Biochemist: The target is a FaeA-like protein from Enterobacterales: MTLHSSPVHTSQYPLYCDILITLRTLIPRQSKGQIIPPQDVWVTTRQISDAHDISIYKARLLLLDLVKLGLVIVSDGPVNNSLRWYPRQD

The starting nanobody, numbered sequentially rather than by an antibody scheme, is: QVQLQESGGGLVQAGGSLRLSCAASGQTFNIAVMGWFRQAPGKEREFVALIFQDDGTTYYADSVQGRFTISRDNAETTVYLQMNSLKPEDTAVYYCAAFQFPGGGPGSSELYWGQGTQVTVSS

Modelled complex:
């Protein structure tokens, strides 16, 4: 087995899917054809950290990995002093 | 335990199409997500597509959006990847993945991988 220092690591995919499920649970289900809700109701890093019992730092890194994978979008900057996260919809 | 068997790989010219299949067997209850990843030589395994088994919601990597379609059969034990407008950069071993909740909440999931199927796109 070879460990890589790259930002996305396959050993983390179980946790990636767990986080994606949590994001979908925390965001109210949208009606068909609805636009993405305002960023102030998106999920905070703290909410993910708490839900998965991981550090804020680890939660942020995993969420950034999910953005790199195209599964999550991040707010246009801090909203009330925190970045916000939303599960990307097709 | 879940076993995943991919099929449908092969050699195809650029612009062509292939359809991959992945059959799940064994203890397939509570599979929440299935999907496809790929690994080109010398590169990390990367996300291609996912499908959520509860409502059929799909996700795609930007590099394949609009060209690839993930779908599932009625029994939800087989998933497919329809790959259209193939490019040489799509050349990789494609792996099926299944993400299963064994009855706990978040953080208790298991990830299963298939053996992989080779897709080679020639120019």
């Amino acid at each position: 087995m070879t460990l890589h220092s790259s930002p996305v690591h396959t050993s983390q995919y179980p946790l990636y899917c767990d986080i994606l499920i949590t994001l979908r649970t925390l965001i109210p289900r949208q009606s068909k054809g609805q636009i993405i809700p305002p960023q102030d109701v998106w999920v905070t890093t703290r909410q993910i950290s708490d839900a998965h019992d991981i550090s804020i730092y680890k939660a942020r890194l995993l969420l950034l990995d999910l953005v790199k994978l195209g599964l999550v979008i991040v707010s246009d900057g801090p909203v009330n002093n925190s970045l916000r996260w939303y599960p990307r919809q097709d | 335990q879940v076993q995943l068997q991919e099929s449908g790989g092969g050699l195809v010219q650029a612009g062509g199409s292939l359809r991959l299949s992945c059959a799940a067997s064994g203890q397939t209850f509570n599979i929440a997500v299935m999907g496809w990843f790929r690994q080109a030589p010398g590169k990390e395994r990367e996300f291609v597509a996912l499908i959520f088994q509860d409502d059929g919601t799909t996700y795609y990597a930007d590099s394949v959006q609009g060209r690839f379609t993930i779908s599932r059969d009625n029994a939800e034990t087989t998933v497919y990847l329809q790959m259209n407008s193939l490019k040489p950069e799509d050349t990789a071993v494609y792996y099926c993945a299944a993400f299963q909740f064994p009855g706990g909440g978040p953080g208790s999931s298991e990830l299963y991988w298939g053996q992989g199927t080779q897709v080679t796109v020639s120019s």

Structural biologist: All structures and binding changes here are computed predictions, not experimental observations.

Biochemist: Take D54Y in the binder's CDR2. Is it predicted to bind more strongly or more weakly than the start?

Structural biologist: More weakly. Neither design has a reliable pose, so the contacts of Asp54 and its replacement are unknown.

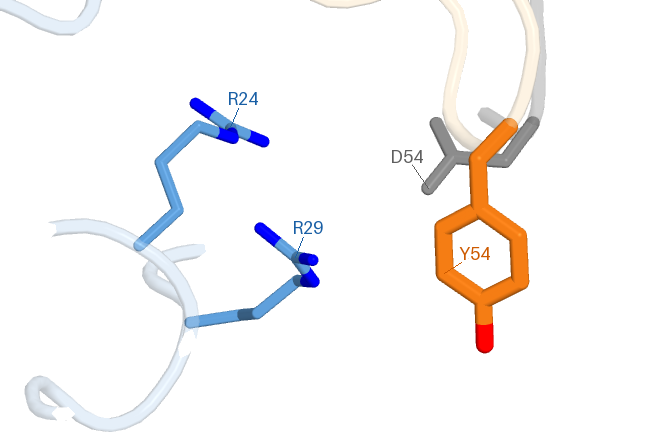
D54Y near target Arg24 and Arg29, with the old side chain gray, the new one orange and target residues blue. Each close-up shows one of several predicted models, with close polar atoms joined by dashes; the discussion ignores those that don't recur across predictions.

Biochemist: With Y59H, also in CDR2, does the nanobody hold on as well as before?

Structural biologist: Just as well, by prediction. Its placement remains uncertain, and we keep the starting design.

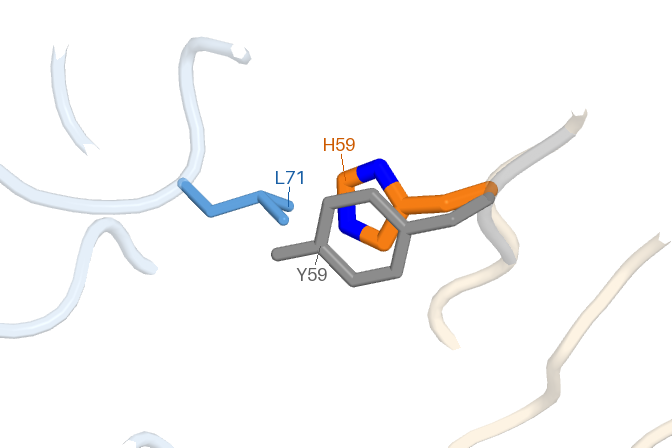
Y59H near target Leu71, with the old binder overlaid on the new pose.

Biochemist: Does F99Y, in CDR3, gain or lose affinity?

Structural biologist: It loses predicted affinity. The substitution only adds a hydroxyl, but without a dependable pose I can't say why that matters.

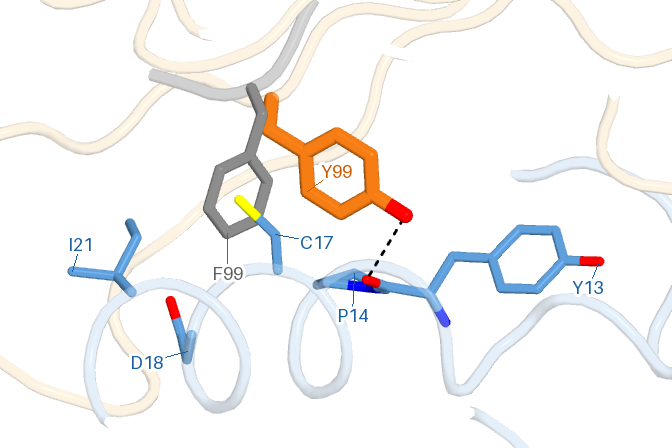
F99Y near target Tyr13, Pro14 and Cys17.

Biochemist: Is T58I/L111I, spanning CDR2 and CDR3, an improvement or a regression?

Structural biologist: Neither; computed binding is on par with the start. The pose is still unresolved, and the pair is set aside.

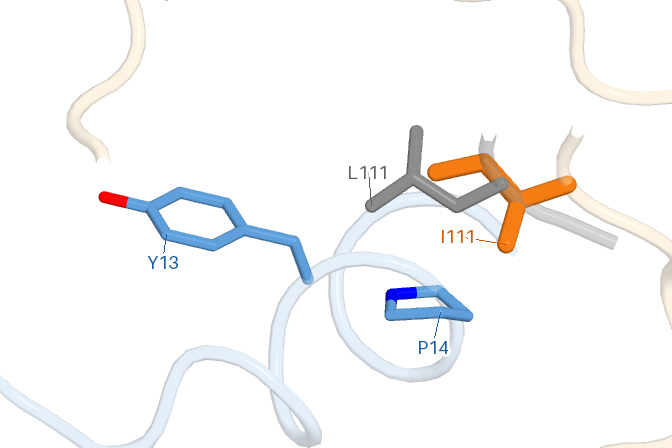
L111I near target Tyr13 and Pro14.

Biochemist: Is binding lost with F99I?

Structural biologist: No, it's predicted to be preserved, though we keep Phe99. There is no trustworthy pose, but tolerating isoleucine better than tyrosine hints at a preference for nonpolar side chains.

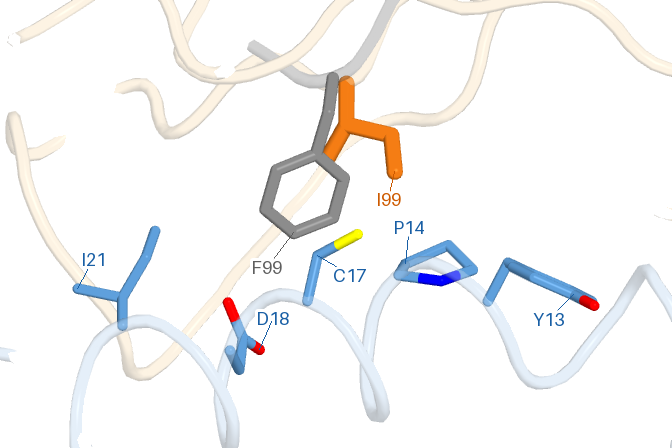
F99I near target Tyr13, Pro14 and Cys17.

Biochemist: If I introduce F101R in CDR3, where the phenylalanine's contacts are unknown, does binding go down?

Structural biologist: No, predicted binding goes up, making this the best design so far. A credible pose emerges: Arg101 forms a salt bridge with target Asp18, hydrogen-bonds to that residue's backbone and to Thr22, and rests against Ile21. Arginine probably suits this spot by pairing a charged tip with a long stem that can pack.

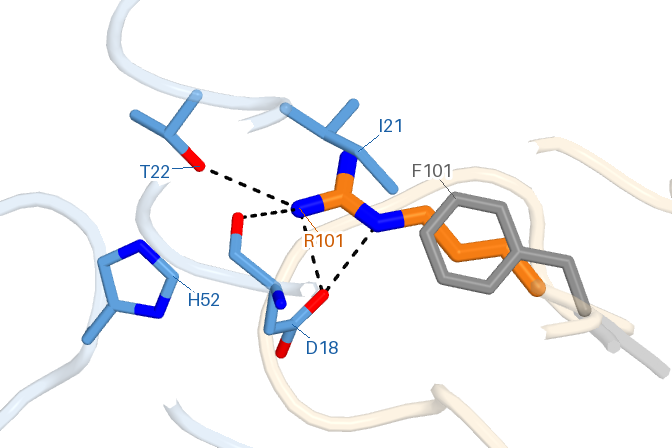
F101R with target Asp18, Ile21, Thr22 and His52.

Biochemist: In that design, binder Tyr59 lies against target Leu71 and Arg88 and hydrogen-bonds to the Arg88 backbone. Is Y59S stronger or weaker?

Structural biologist: Neither; modelled binding is equivalent, so Tyr59 stays. Serine keeps the backbone bond but gives up the packing. Binder Thr58 and Tyr60 pick up contacts with target Asp90, while Arg101 loses its hydrogen bonds to Thr22 and the Asp18 backbone. The gains and losses may cancel.

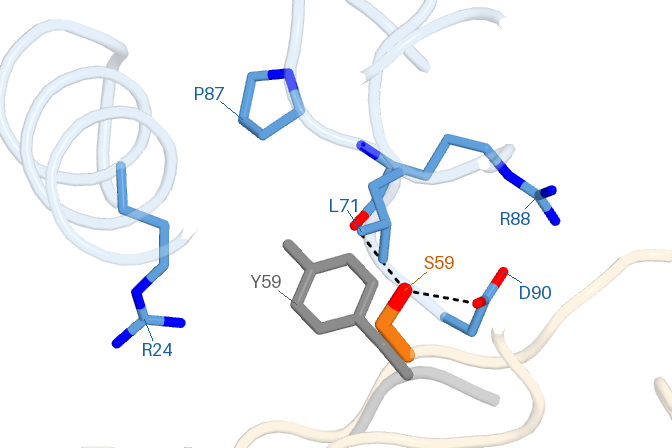
Y59S with target Leu71, Arg88 and Asp90.

Biochemist: Replacing the same tyrosine with Y59N, does it still hold on as well?

Structural biologist: Even better, in the prediction, and this becomes the best design so far. Asn59 keeps the Arg88 backbone bond and hydrogen-bonds to target Asp90. The pose shifts: the binder's Tyr60 backbone also bonds to Asp90 and Trp113 meets target Tyr13, although Arg101 loses the same bonds as with serine. The amide seems to offer polar pairing with Asp90 that neither tyrosine nor serine supplies.

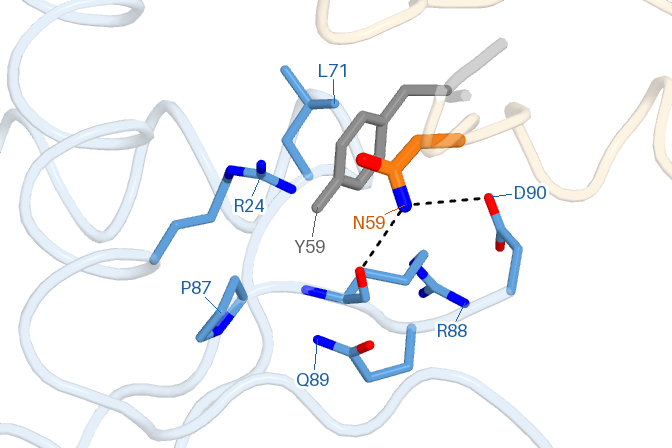
Y59N with target Leu71, Arg88 and Asp90.

Biochemist: Leu50, in CDR2, sits against target Leu71. Does L50Y gain or lose affinity?

Structural biologist: Predicted affinity falls sharply, and the binder can no longer be placed reliably. A bulky ring with a hydroxyl probably doesn't fit where the leucines meet.

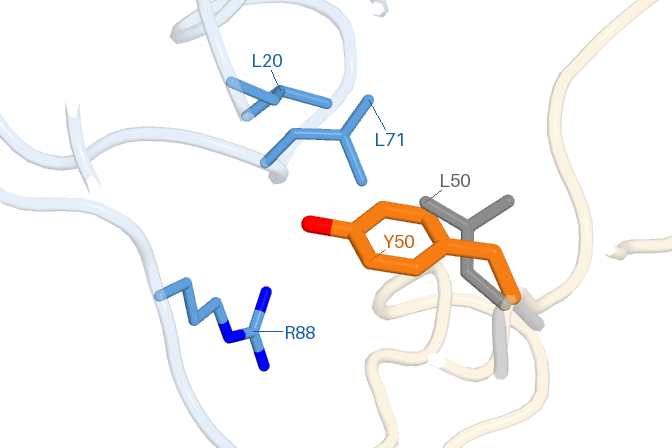
L50Y near target Leu20, Leu71 and Arg88.

Biochemist: Ser108, in CDR3, has no consistent contact with the target. Is S108R an improvement or a regression?

Structural biologist: A predicted improvement, so we carry it forward. Arg108 only grazes target Asp18, but binder Val33 now packs against Cys17, Phe99 against Tyr13, and the Ser109 backbone bonds to Asp18. The benefit may be indirect, with the loop settling better on the target helix.

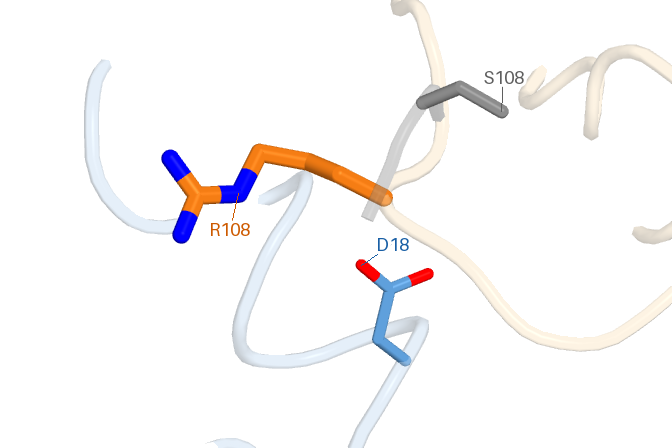
S108R beside target Asp18.

Biochemist: Binder Asn59 now touches Leu71 and hydrogen-bonds to Asp90 and the Arg88 backbone. Is binding lost with the reversion N59Y?

Structural biologist: Yes, computed binding declines, so asparagine stays. Tyrosine packs against Leu71 and Arg88 and keeps the backbone bond, but both it and Tyr60 lack the bonds to Asp90, and Leu50 parts from Leu71. That supports the inference that pairing with Asp90 is worth more here than a ring.

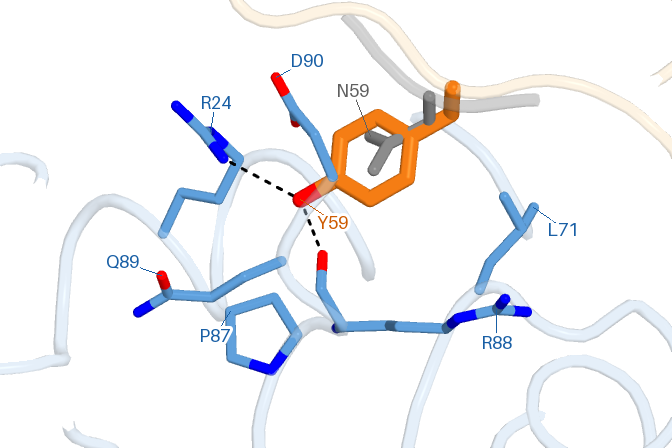
N59Y with target Leu71, Arg88 and Asp90.

Biochemist: Gln53, in CDR2, makes no lasting contact. If I introduce Q53W, does binding drop?

Structural biologist: No, it's expected to hold steady, and we keep glutamine. Tryptophan finds no stable partner either, which probably explains the indifference. Binder Glu44 newly touches target Pro7, without evident benefit.

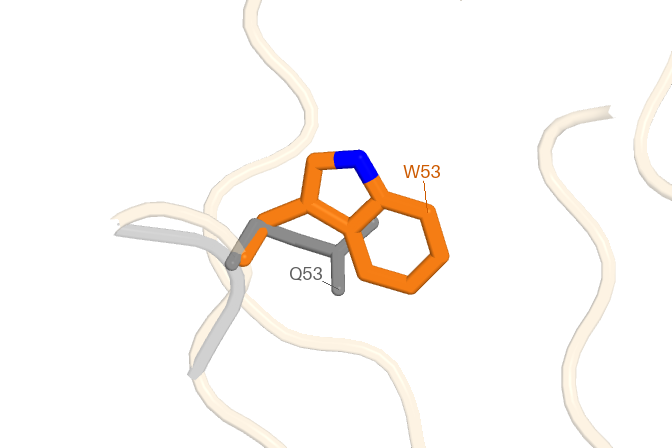
Q53W, with no target residue close enough to be drawn.

Biochemist: Its neighbor Phe52 packs against target Leu20 and Arg24. Compared with the best design so far, is F52M stronger or weaker?

Structural biologist: Much weaker, by prediction. Methionine keeps Arg24 but loses Leu20. The backbone bonds from binder Tyr60 to Asp90 and Ser109 to Asp18 also go, though Pro106 and Gly107 gain contacts. A flexible chain seems a poor stand-in for the flat ring.

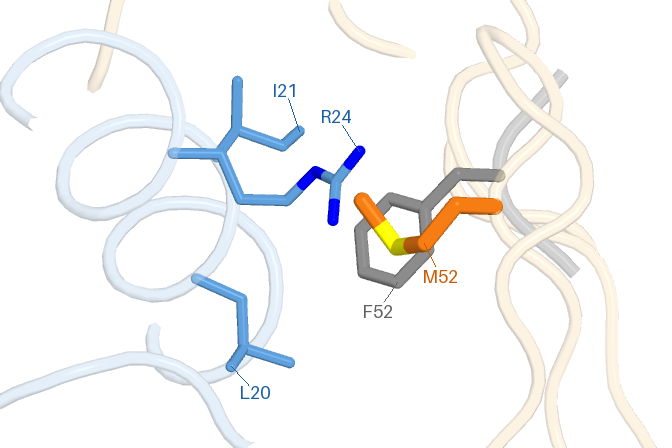
F52M with target Leu20, Ile21 and Arg24.

Biochemist: And with F52I at that same contact, does it hold on as well?

Structural biologist: No, its modelled hold is far weaker, so Phe52 stays. Isoleucine still touches Leu20 and Arg24, and binder Arg45 gains a bond to target Thr10. But Phe47 leaves Leu71, and Asn59 loses its bonds to Arg88 and Asp90. Taken with methionine, this suggests hydrophobicity isn't enough: the ring's shape may position the surrounding interface.

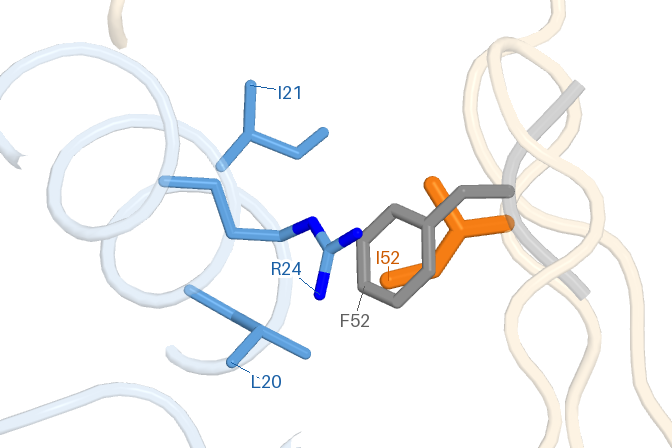
F52I with target Leu20, Ile21 and Arg24.

Biochemist: Leu111, in CDR3, rests on target Pro14. Does L111P gain or lose affinity?

Structural biologist: It loses a great deal of predicted affinity. Proline still touches Pro14, but binder Val33 moves from Cys17 to Ile21, which Pro102 also meets, and Asn59 and Tyr60 lose bonds to Asp90. Proline's constrained backbone may reshape the loop and unseat distant contacts.

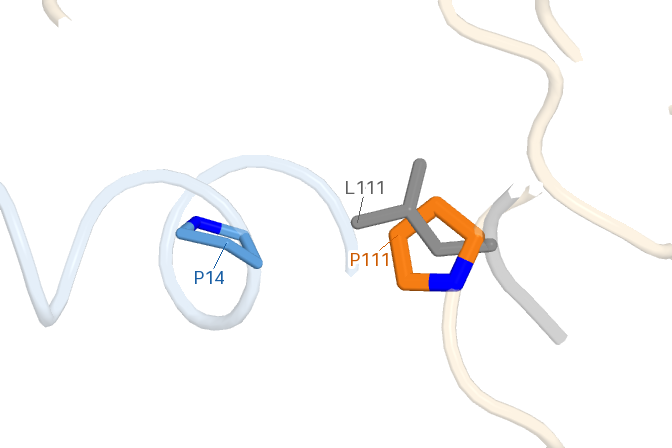
L111P by target Pro14, with the old binder overlaid on the new pose.

Biochemist: Ala32, in CDR1, just brushes target Ile21, and Thr57, in CDR2, hydrogen-bonds to target Arg24. Is A32V/T57A an improvement or a regression?

Structural biologist: A computed improvement, and we keep both. Val32 packs against Ile21, while Ala57 gives up the hydrogen bond and hardly reaches Arg24. Better hydrophobic contact could outweigh the lost bond, but the substitutions come together, so neither can be credited alone.

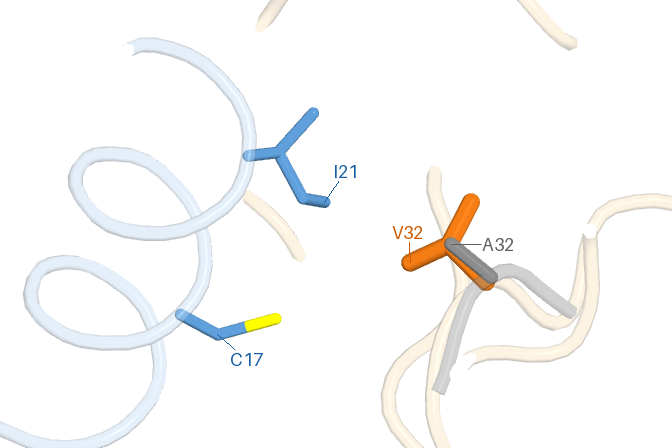
A32V with target Cys17 and Ile21.

Biochemist: Which design comes out best overall?

Structural biologist: That one, carrying A32V/T57A/Y59N/F101R/S108R. It has a confidently modelled interface and is predicted to bind far better than the start: QVQLQESGGGLVQAGGSLRLSCAASGQTFNIVVMGWFRQAPGKEREFVALIFQDDGATNYADSVQGRFTISRDNAETTVYLQMNSLKPEDTAVYYCAAFQRPGGGPGRSELYWGQGTQVTVSS

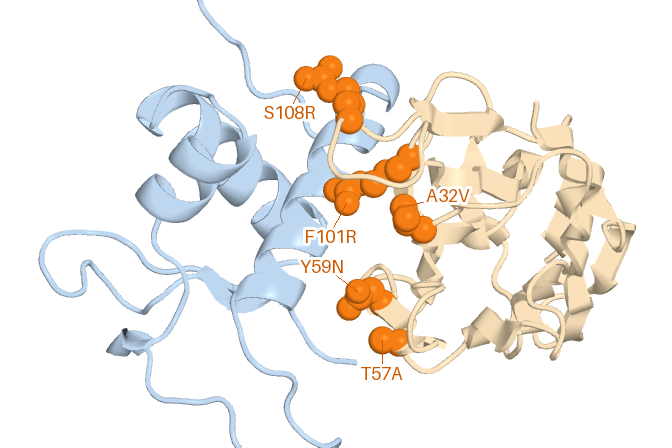
The final complex, with the target pale blue, the binder pale orange and side chains that differ from the start as orange spheres.

Biochemist: So what does this target want from a binder?

Structural biologist: The predictions favor nonpolar packing along the target's helical face, flanked by polar partners. Binder Phe99 covers Tyr13, Pro14 and Cys17, helped by Val33, Phe37 and Leu111, while Val32 meets Ile21. Phe52 presents a ring to Leu20 and Arg24, and Phe47 and Leu50 cover Leu71.

On the polar side, they favor Arg101 against target Asp18, a nearby Arg108 whose role may be indirect, and Asn59 bonding to Asp90 and the Arg88 backbone. Binder Asp55 forms salt bridges with Arg24 and Arg29, and Asp62 with Arg88, though no variant tests them.

They argue against tyrosine at binder position 50, methionine or isoleucine at 52, proline at 111, and restoring tyrosine at 59. Tyrosine at 54 or 99 is also disfavored, though only on evidence without a reliable pose.